# Reworking a minibinder against a muconolactone isomerase domain protein

The target was a muconolactone isomerase domain-containing protein from a Kordiimonadaceae bacterium, and the sequence used may be just one domain of it. Its site combined a helical surface of greasy and charged side chains with neighbouring strands rich in aromatics.

Target sequence: MKKLLLTTLLFAFATTQVFAQAPSQELPTTNILVTVMFKPEARELENFGEMMQNEVRDTVKLYLAGMISQWYFRGDGGGVVFVLNAKSVEEAKTAIHTLPFASRDLIIDEYIPLSPMAPLGMLIAPPM

Starting minibinder, 85 residues: SEKEEREEAERKLDELEKSPEFNKLFVEFADKLVKVDDNFFAGATALYPGFVPGPIETLEELIKLLKEEIAELDKEIEKLEKEKQ

All structures and binding effects here were computed, not measured.

At the start, the binder's third helix laid F40, F41, Y48 and F51 across the site. Its second helix covered target F48 through Q53, and its first reached target R57 and K61. Each variant was made from, and compared with, the best design so far, called the reference.

## 1. F41->Y/F51->W

F41->Y/F51->W produced much weaker predicted binding. Binder F41 had nestled among target F38, M52, F73 and V80, while binder F51 lay against target T59 and W71. The variant could not be placed reliably. A hydroxyl in a greasy pocket or an oversized indole might explain that.

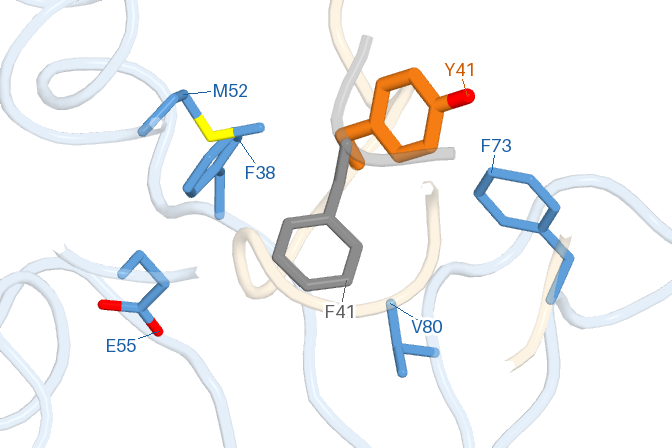
F41->Y near target F38, M52, F73 and V80, with the old side chain gray, the new one orange and target residues blue. Each close-up shows one of several predicted models, with close polar atoms joined by dashes; only those that persist from model to model count as bonds in the text.

## 2. K35->R/F40->M

The binder was changed by K35->R/F40->M, and severe impairment of binding was predicted. Binder K35 had only grazed target R43, whereas binder F40 had fitted against target F38, R43, F48 and M52. No dependable complex emerged. Trading that rigid ring for a flexible chain seemed the likelier cause.

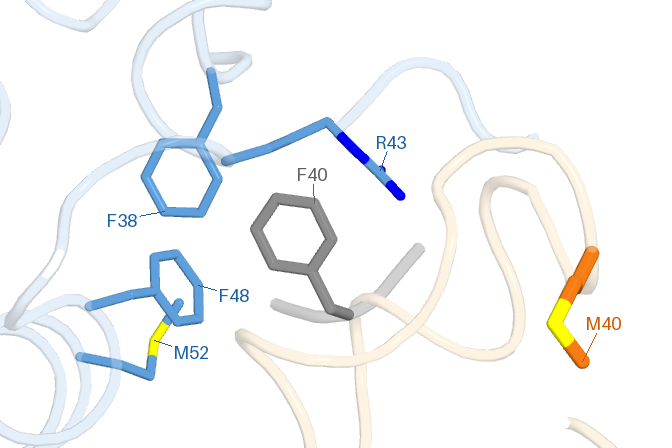
F40->M overlaid on the earlier pose, with target F38, R43, F48 and M52.

## 3. N23->F/P55->V

N23->F/P55->V in the binder greatly weakened modelled binding. Binder N23 had hydrogen-bonded to target Q53, which a phenylalanine side chain cannot do. Binder P55 had no lasting contact, though proline may have stiffened its loop. With the new placement uncertain, either loss could have mattered.

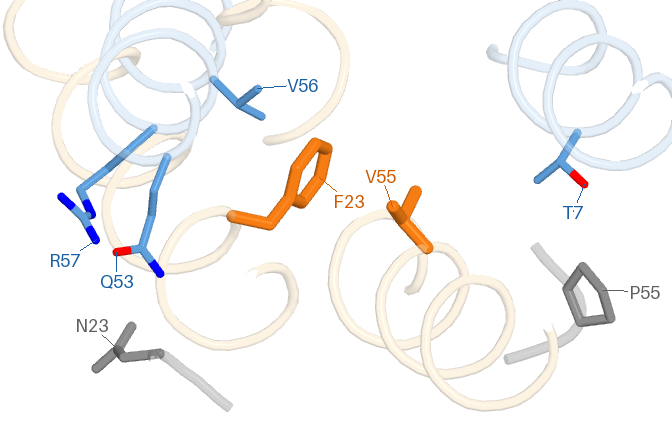
N23->F/P55->V overlaid on the earlier pose, near target Q53, V56 and R57.

## 4. A46->K/F51->Y

With A46->K/F51->Y in place, predicted binding was far weaker than for the reference. Binder A46 had made no consistent contact, and tyrosine added only a hydroxyl to the ring beside target T59 and W71. The model found no convincing arrangement, and the old contacts did not clearly explain why.

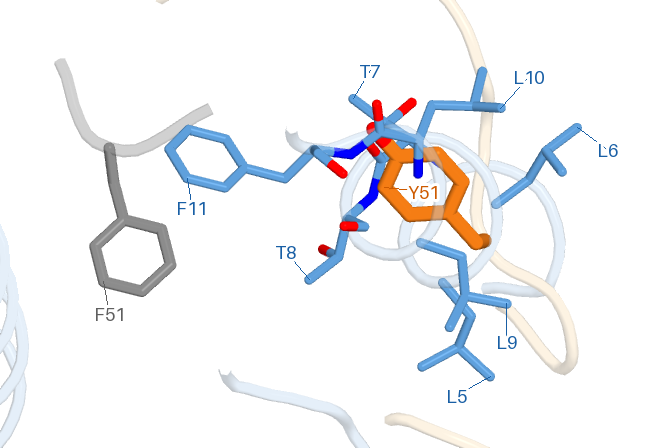
F51->Y superimposed on the earlier pose, with target residues L5 through F11.

## 5. K35->Q/G43->I

What K35->Q/G43->I produced was a steep fall in computed binding. Binder K35 had been marginal at target R43, and binder G43 had no steady partner, yet the docking became unreliable. Possibly a branched side chain did not fit where glycine had sat in the third helix.

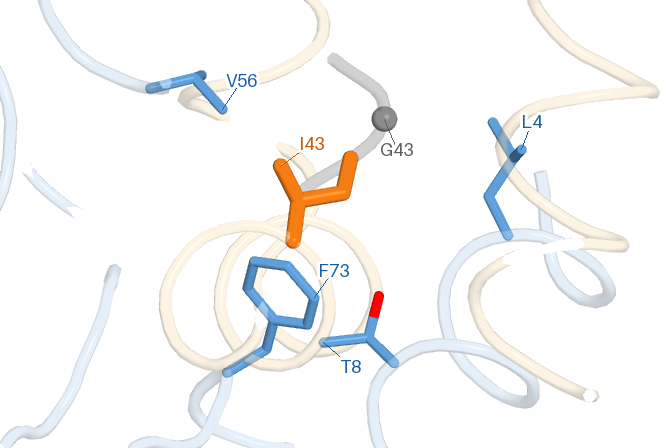
G43->I overlaid on the earlier pose, with target L4, T8, V56 and F73.

## 6. F26->E/A42->V

The binder received F26->E/A42->V, and predicted binding suffered badly. Binder F26 had covered target M52 and Q53, and binder A42 had met target F73. No trustworthy pose remained. Burying a carboxylate beside methionine would probably be costly, though valine might also have crowded the target's ring.

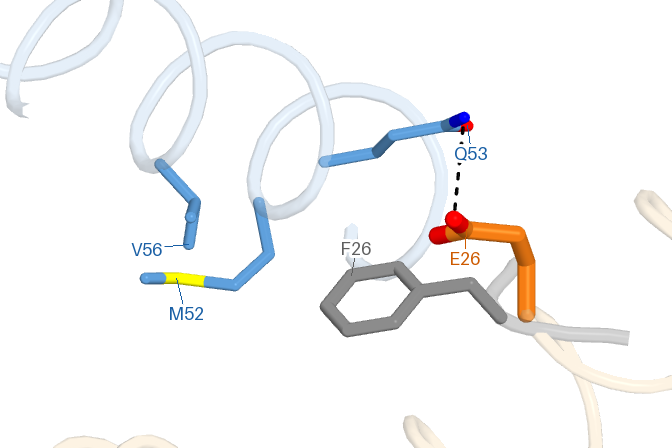
F26->E beside target M52, Q53 and V56.

## 7. A30->Y/Y48->Q

A30->Y/Y48->Q in the binder weakened predicted binding. Binder Y30 kept alanine's neighbours, target F48 and M52, but binder Q48 gave up tyrosine's hold on target V56 and R57 and merely brushed target F73.

The binder shifted, and its E17 lost the salt bridge to target K61 while its F40 left target M52. New contacts, including binder F26 with target V56, apparently did not compensate.

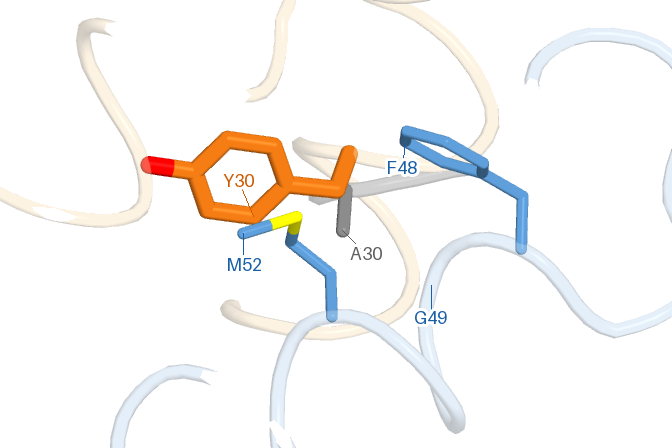
A30->Y beside target F48, G49 and M52.

## 8. A30->M/Y48->F

With A30->M/Y48->F in place, modelled binding was weaker than for the reference. Binder M30 still met target F48 and M52, and the binder's new phenylalanine kept target V56 but not R57. Binder E17 lost its salt bridge to target R57, and binder F40 and A44 came off target M52. As in variant 7, either bulk at position 30 or the missing tyrosine could have been responsible.

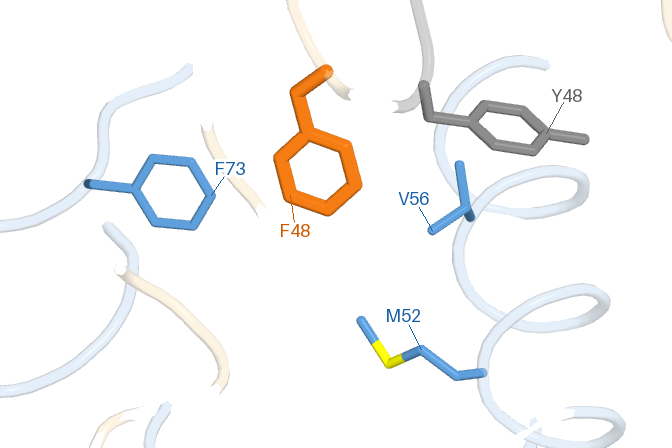
Y48->F with the old binder overlaid on the new pose, near target M52, V56 and F73.

## 9. L13->I/V34->I

L13->I/V34->I produced much weaker computed binding. Binder L13 had leaned on target K61. Binder V34 had touched target R43 and F48, with a backbone hydrogen bond to that arginine. The variant had no well-defined position. Both replacements preserved hydrophobicity, so altered branching or size may have been the problem.

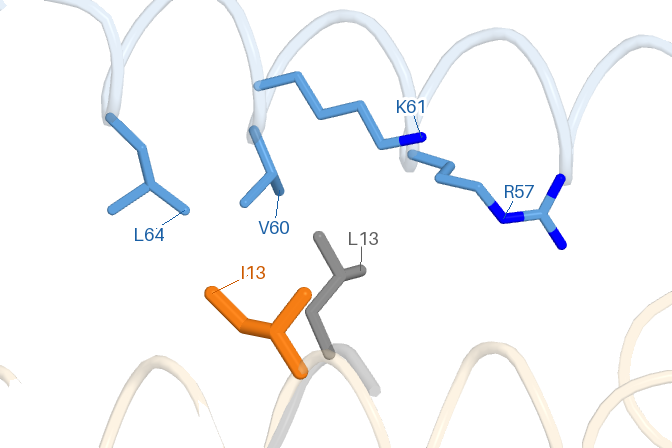
L13->I superimposed on the earlier pose, with target R57, V60, K61 and L64.

## 10. G43->V/F51->N

The binder was altered by G43->V/F51->N, and a large loss of predicted binding followed. Neither new residue held a steady contact, so the packing of binder F51 against target T59 and W71 was gone. The pose moved, separating binder L13, F40 and F41 from target K61, M52 and F38, respectively. The lost ring was one suspect, and branching at position 43 another.

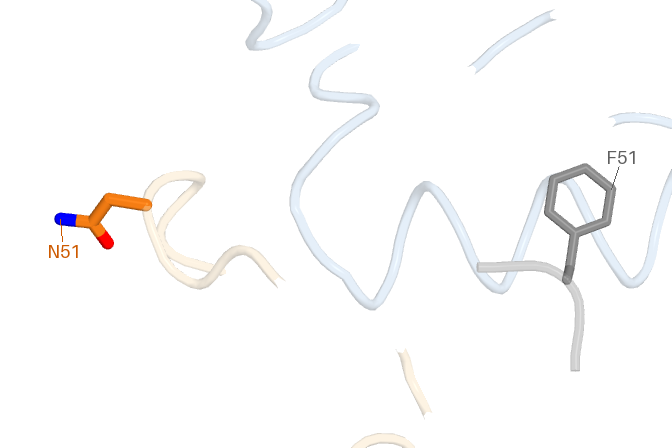
F51->N with the old binder overlaid on the new pose and no target residue near enough to draw.

## 11. D37->M/F51->I

D37->M/F51->I in the binder sharply weakened expected binding. Binder D37 had sat in a loop at the fringe of target R43. Isoleucine kept position 51 greasy but lacked the flat ring that had met target W71. Without a reliable complex, lost charge and altered shape both remained plausible causes.

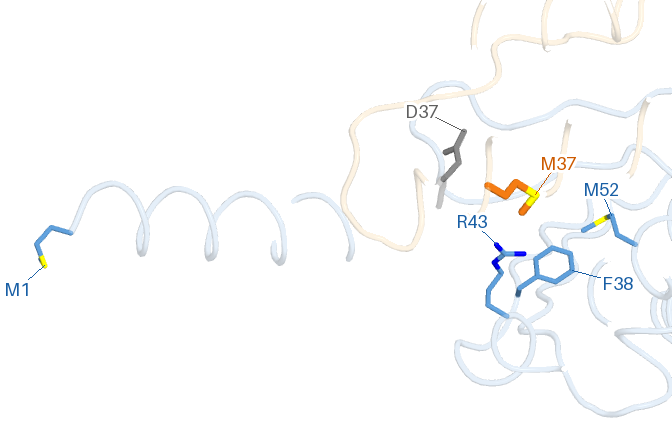
D37->M with target M1, F38, R43 and M52.

## 12. N39->M/Y48->M

With N39->M/Y48->M in place, predicted binding fell far below that of the reference. Binder N39 had only skimmed target G77, while binder Y48 had rested on target V56 and R57. The new geometry was uncertain. Losing tyrosine again looked costly, though it had never been replaced alone.

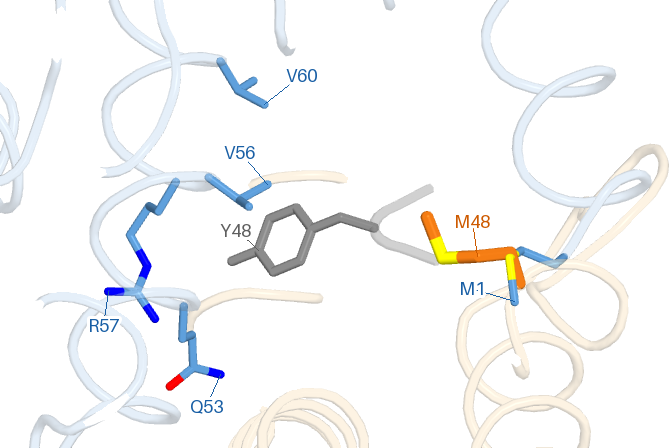
Y48->M overlaid on the earlier pose, near target Q53, V56, R57 and V60.

## 13. L13->I/F41->K

What L13->I/F41->K produced was far weaker modelled binding. No credible pose was found. In the old one, lysine would have carried a charge in among target F38, M52, F73 and V80, probably a poor match. However, the isoleucine facing target K61 had also appeared in variant 9 and could have contributed.

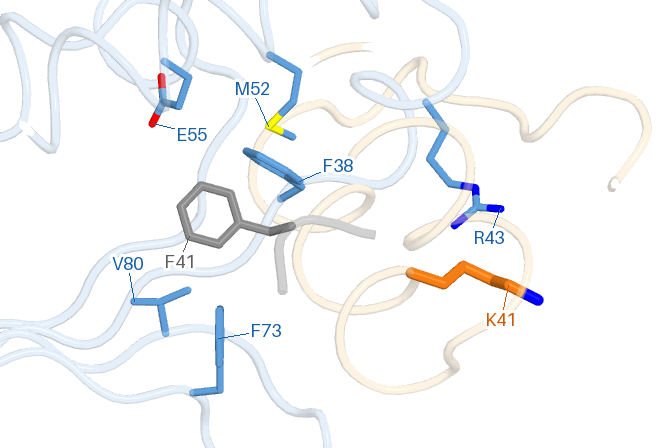
F41->K overlaid on the earlier pose, among target F38, M52, F73 and V80.

## 14. E10->A/D37->K

The binder took on E10->A/D37->K, and computed binding was heavily impaired. Binder E10 and D37 had scarcely reached target L64 and R43, respectively, so direct contacts explained little, and the variant could not be docked with confidence. Repulsion between the new lysine and target R43 was one possibility. The starting design remained the reference.

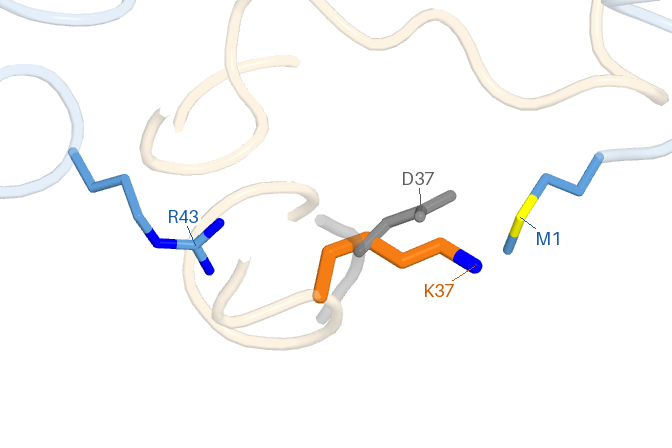
D37->K superimposed on the earlier pose, with target M1 and R43.

## 15. E17->D/P53->F

E17->D/P53->F in the binder strengthened predicted binding. Binder P53 had lacked a steady contact, but phenylalanine reached target V60, Y63 and L64, a hydrophobic patch well suited to a ring. The shorter binder D17 gave up glutamate's salt bridges to target R57 and K61.

Elsewhere, binder L13 gained target V60, binder Y48 hydrogen-bonded to target Q53, and binder F40 lost target M52. The newly covered patch probably outweighed the salt bridges, which often contribute little when exposed to water, although neither replacement was tested alone. Both were carried forward in the new reference.

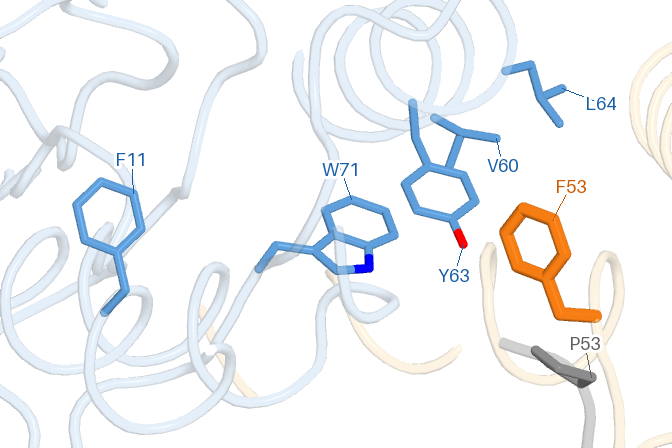
P53->F with target F11, V60, Y63, L64 and W71.

## 16. N23->S/P49->L

With N23->S/P49->L in place, predicted binding was stronger than for the reference. Binder S23 preserved the hydrogen bond to target Q53, and binder L49 lay against target W71 as proline had. Binder F26 and F40 regained target M52, while binder Y48 exchanged its contacts with target Q53 for packing against V60.

Leucine offers more greasy surface and a backbone more suited to a helix, so it may have seated the binder better, as might the smaller serine. Both replacements joined the reference.

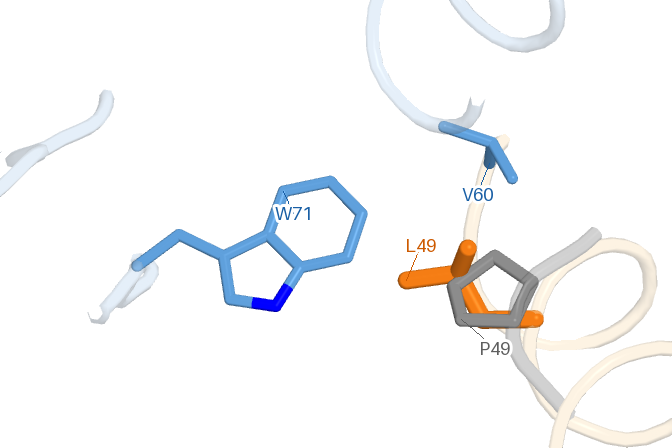
P49->L beside target V60 and W71.

## 17. D31->N/D37->E

D31->N/D37->E produced essentially unaltered computed binding. Binder N31 kept aspartate's hydrogen bond to the backbone of target G49, suggesting that this bond needed no charge. Binder E37 gained a backbone hydrogen bond with target R43, but binder D38 lost its salt bridge to that arginine. These effects may have cancelled, and neither replacement was kept.

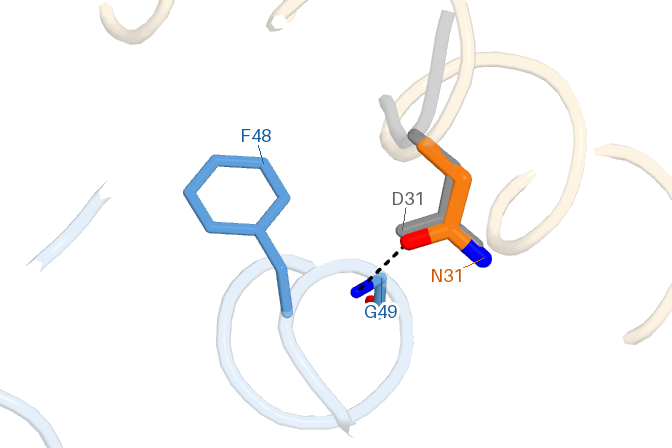
D31->N beside target F48 and G49.

## 18. E10->L/A71->K

The binder was changed by E10->L/A71->K, with no net effect predicted for binding. Binder L10 settled against target L64, which glutamate had hardly reached, but binder L13 lost target K61. Position 71, in the binder's fourth helix, had no steady contact before or after. The reference stood.

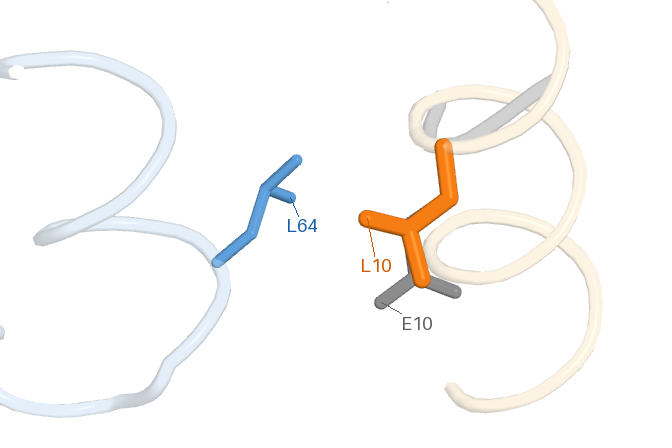
E10->L beside target L64.

## 19. E10->L/R11->K

E10->L/R11->K in the binder left modelled binding about where it was. Binder L10 again met target L64, and neither arginine nor lysine at position 11 engaged the target. The added contact seemed to offer little, perhaps because binder F53 already covered part of that target leucine. Neither replacement was retained.

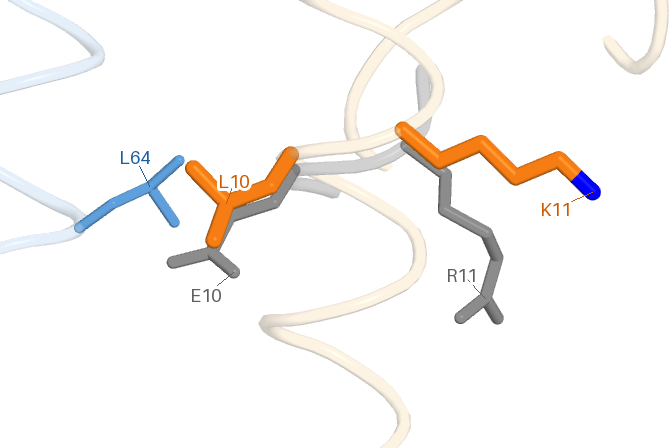
E10->L/R11->K with target L64.

## The final design and what the target favored

The best design was variant 16, carrying E17->D/N23->S/P49->L/P53->F. It was predicted to bind better than the start, and its interface was modelled with confidence.

Final sequence: SEKEEREEAERKLDELDKSPEFSKLFVEFADKLVKVDDNFFAGATALYLGFVFGPIETLEELIKLLKEEIAELDKEIEKLEKEKQ

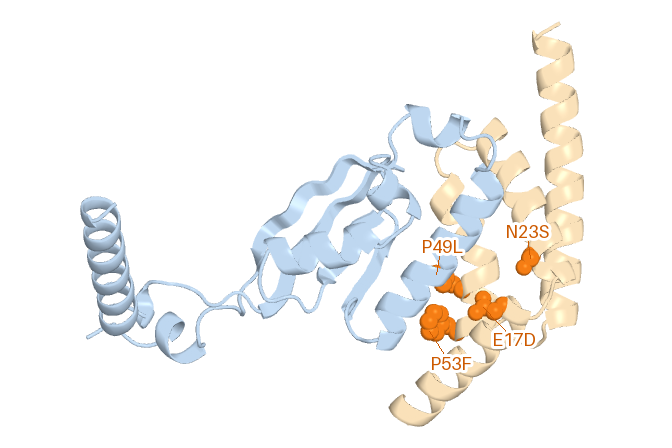
The whole final complex, with the target pale blue, the binder pale orange and side chains that differ from the start as orange spheres.

Because replacements came in pairs, preferences at single positions were inferences. The predictions favored a hydrophobic third helix, with binder F40 and F41 around target F38 and M52, binder Y48 along target V56, R57 and V60, and binder L49 against target W71. An aromatic ring at binder position 53 extended this surface onto target V60, Y63 and L64. Binder L13, F26 and V34 supplied nonpolar packing alongside it.

Around that core, the favored design used short polar side chains: binder S23 for target Q53, binder D31 for the backbone of target G49, and binder D38 for target R43. The salt bridges from binder position 17 were dispensable, at least with binder F53 present.

The predictions argued against charges at binder positions 26 and 41, extra bulk at 30, 42 and 43, and removing the acid at 37. Every variant that replaced binder F40, F41, Y48 or F51 fared worse, although F51 was not among the final contacts. Overall, they favored keeping the fitted aromatic core and its small neighbours while reaching onto adjacent hydrophobic surface.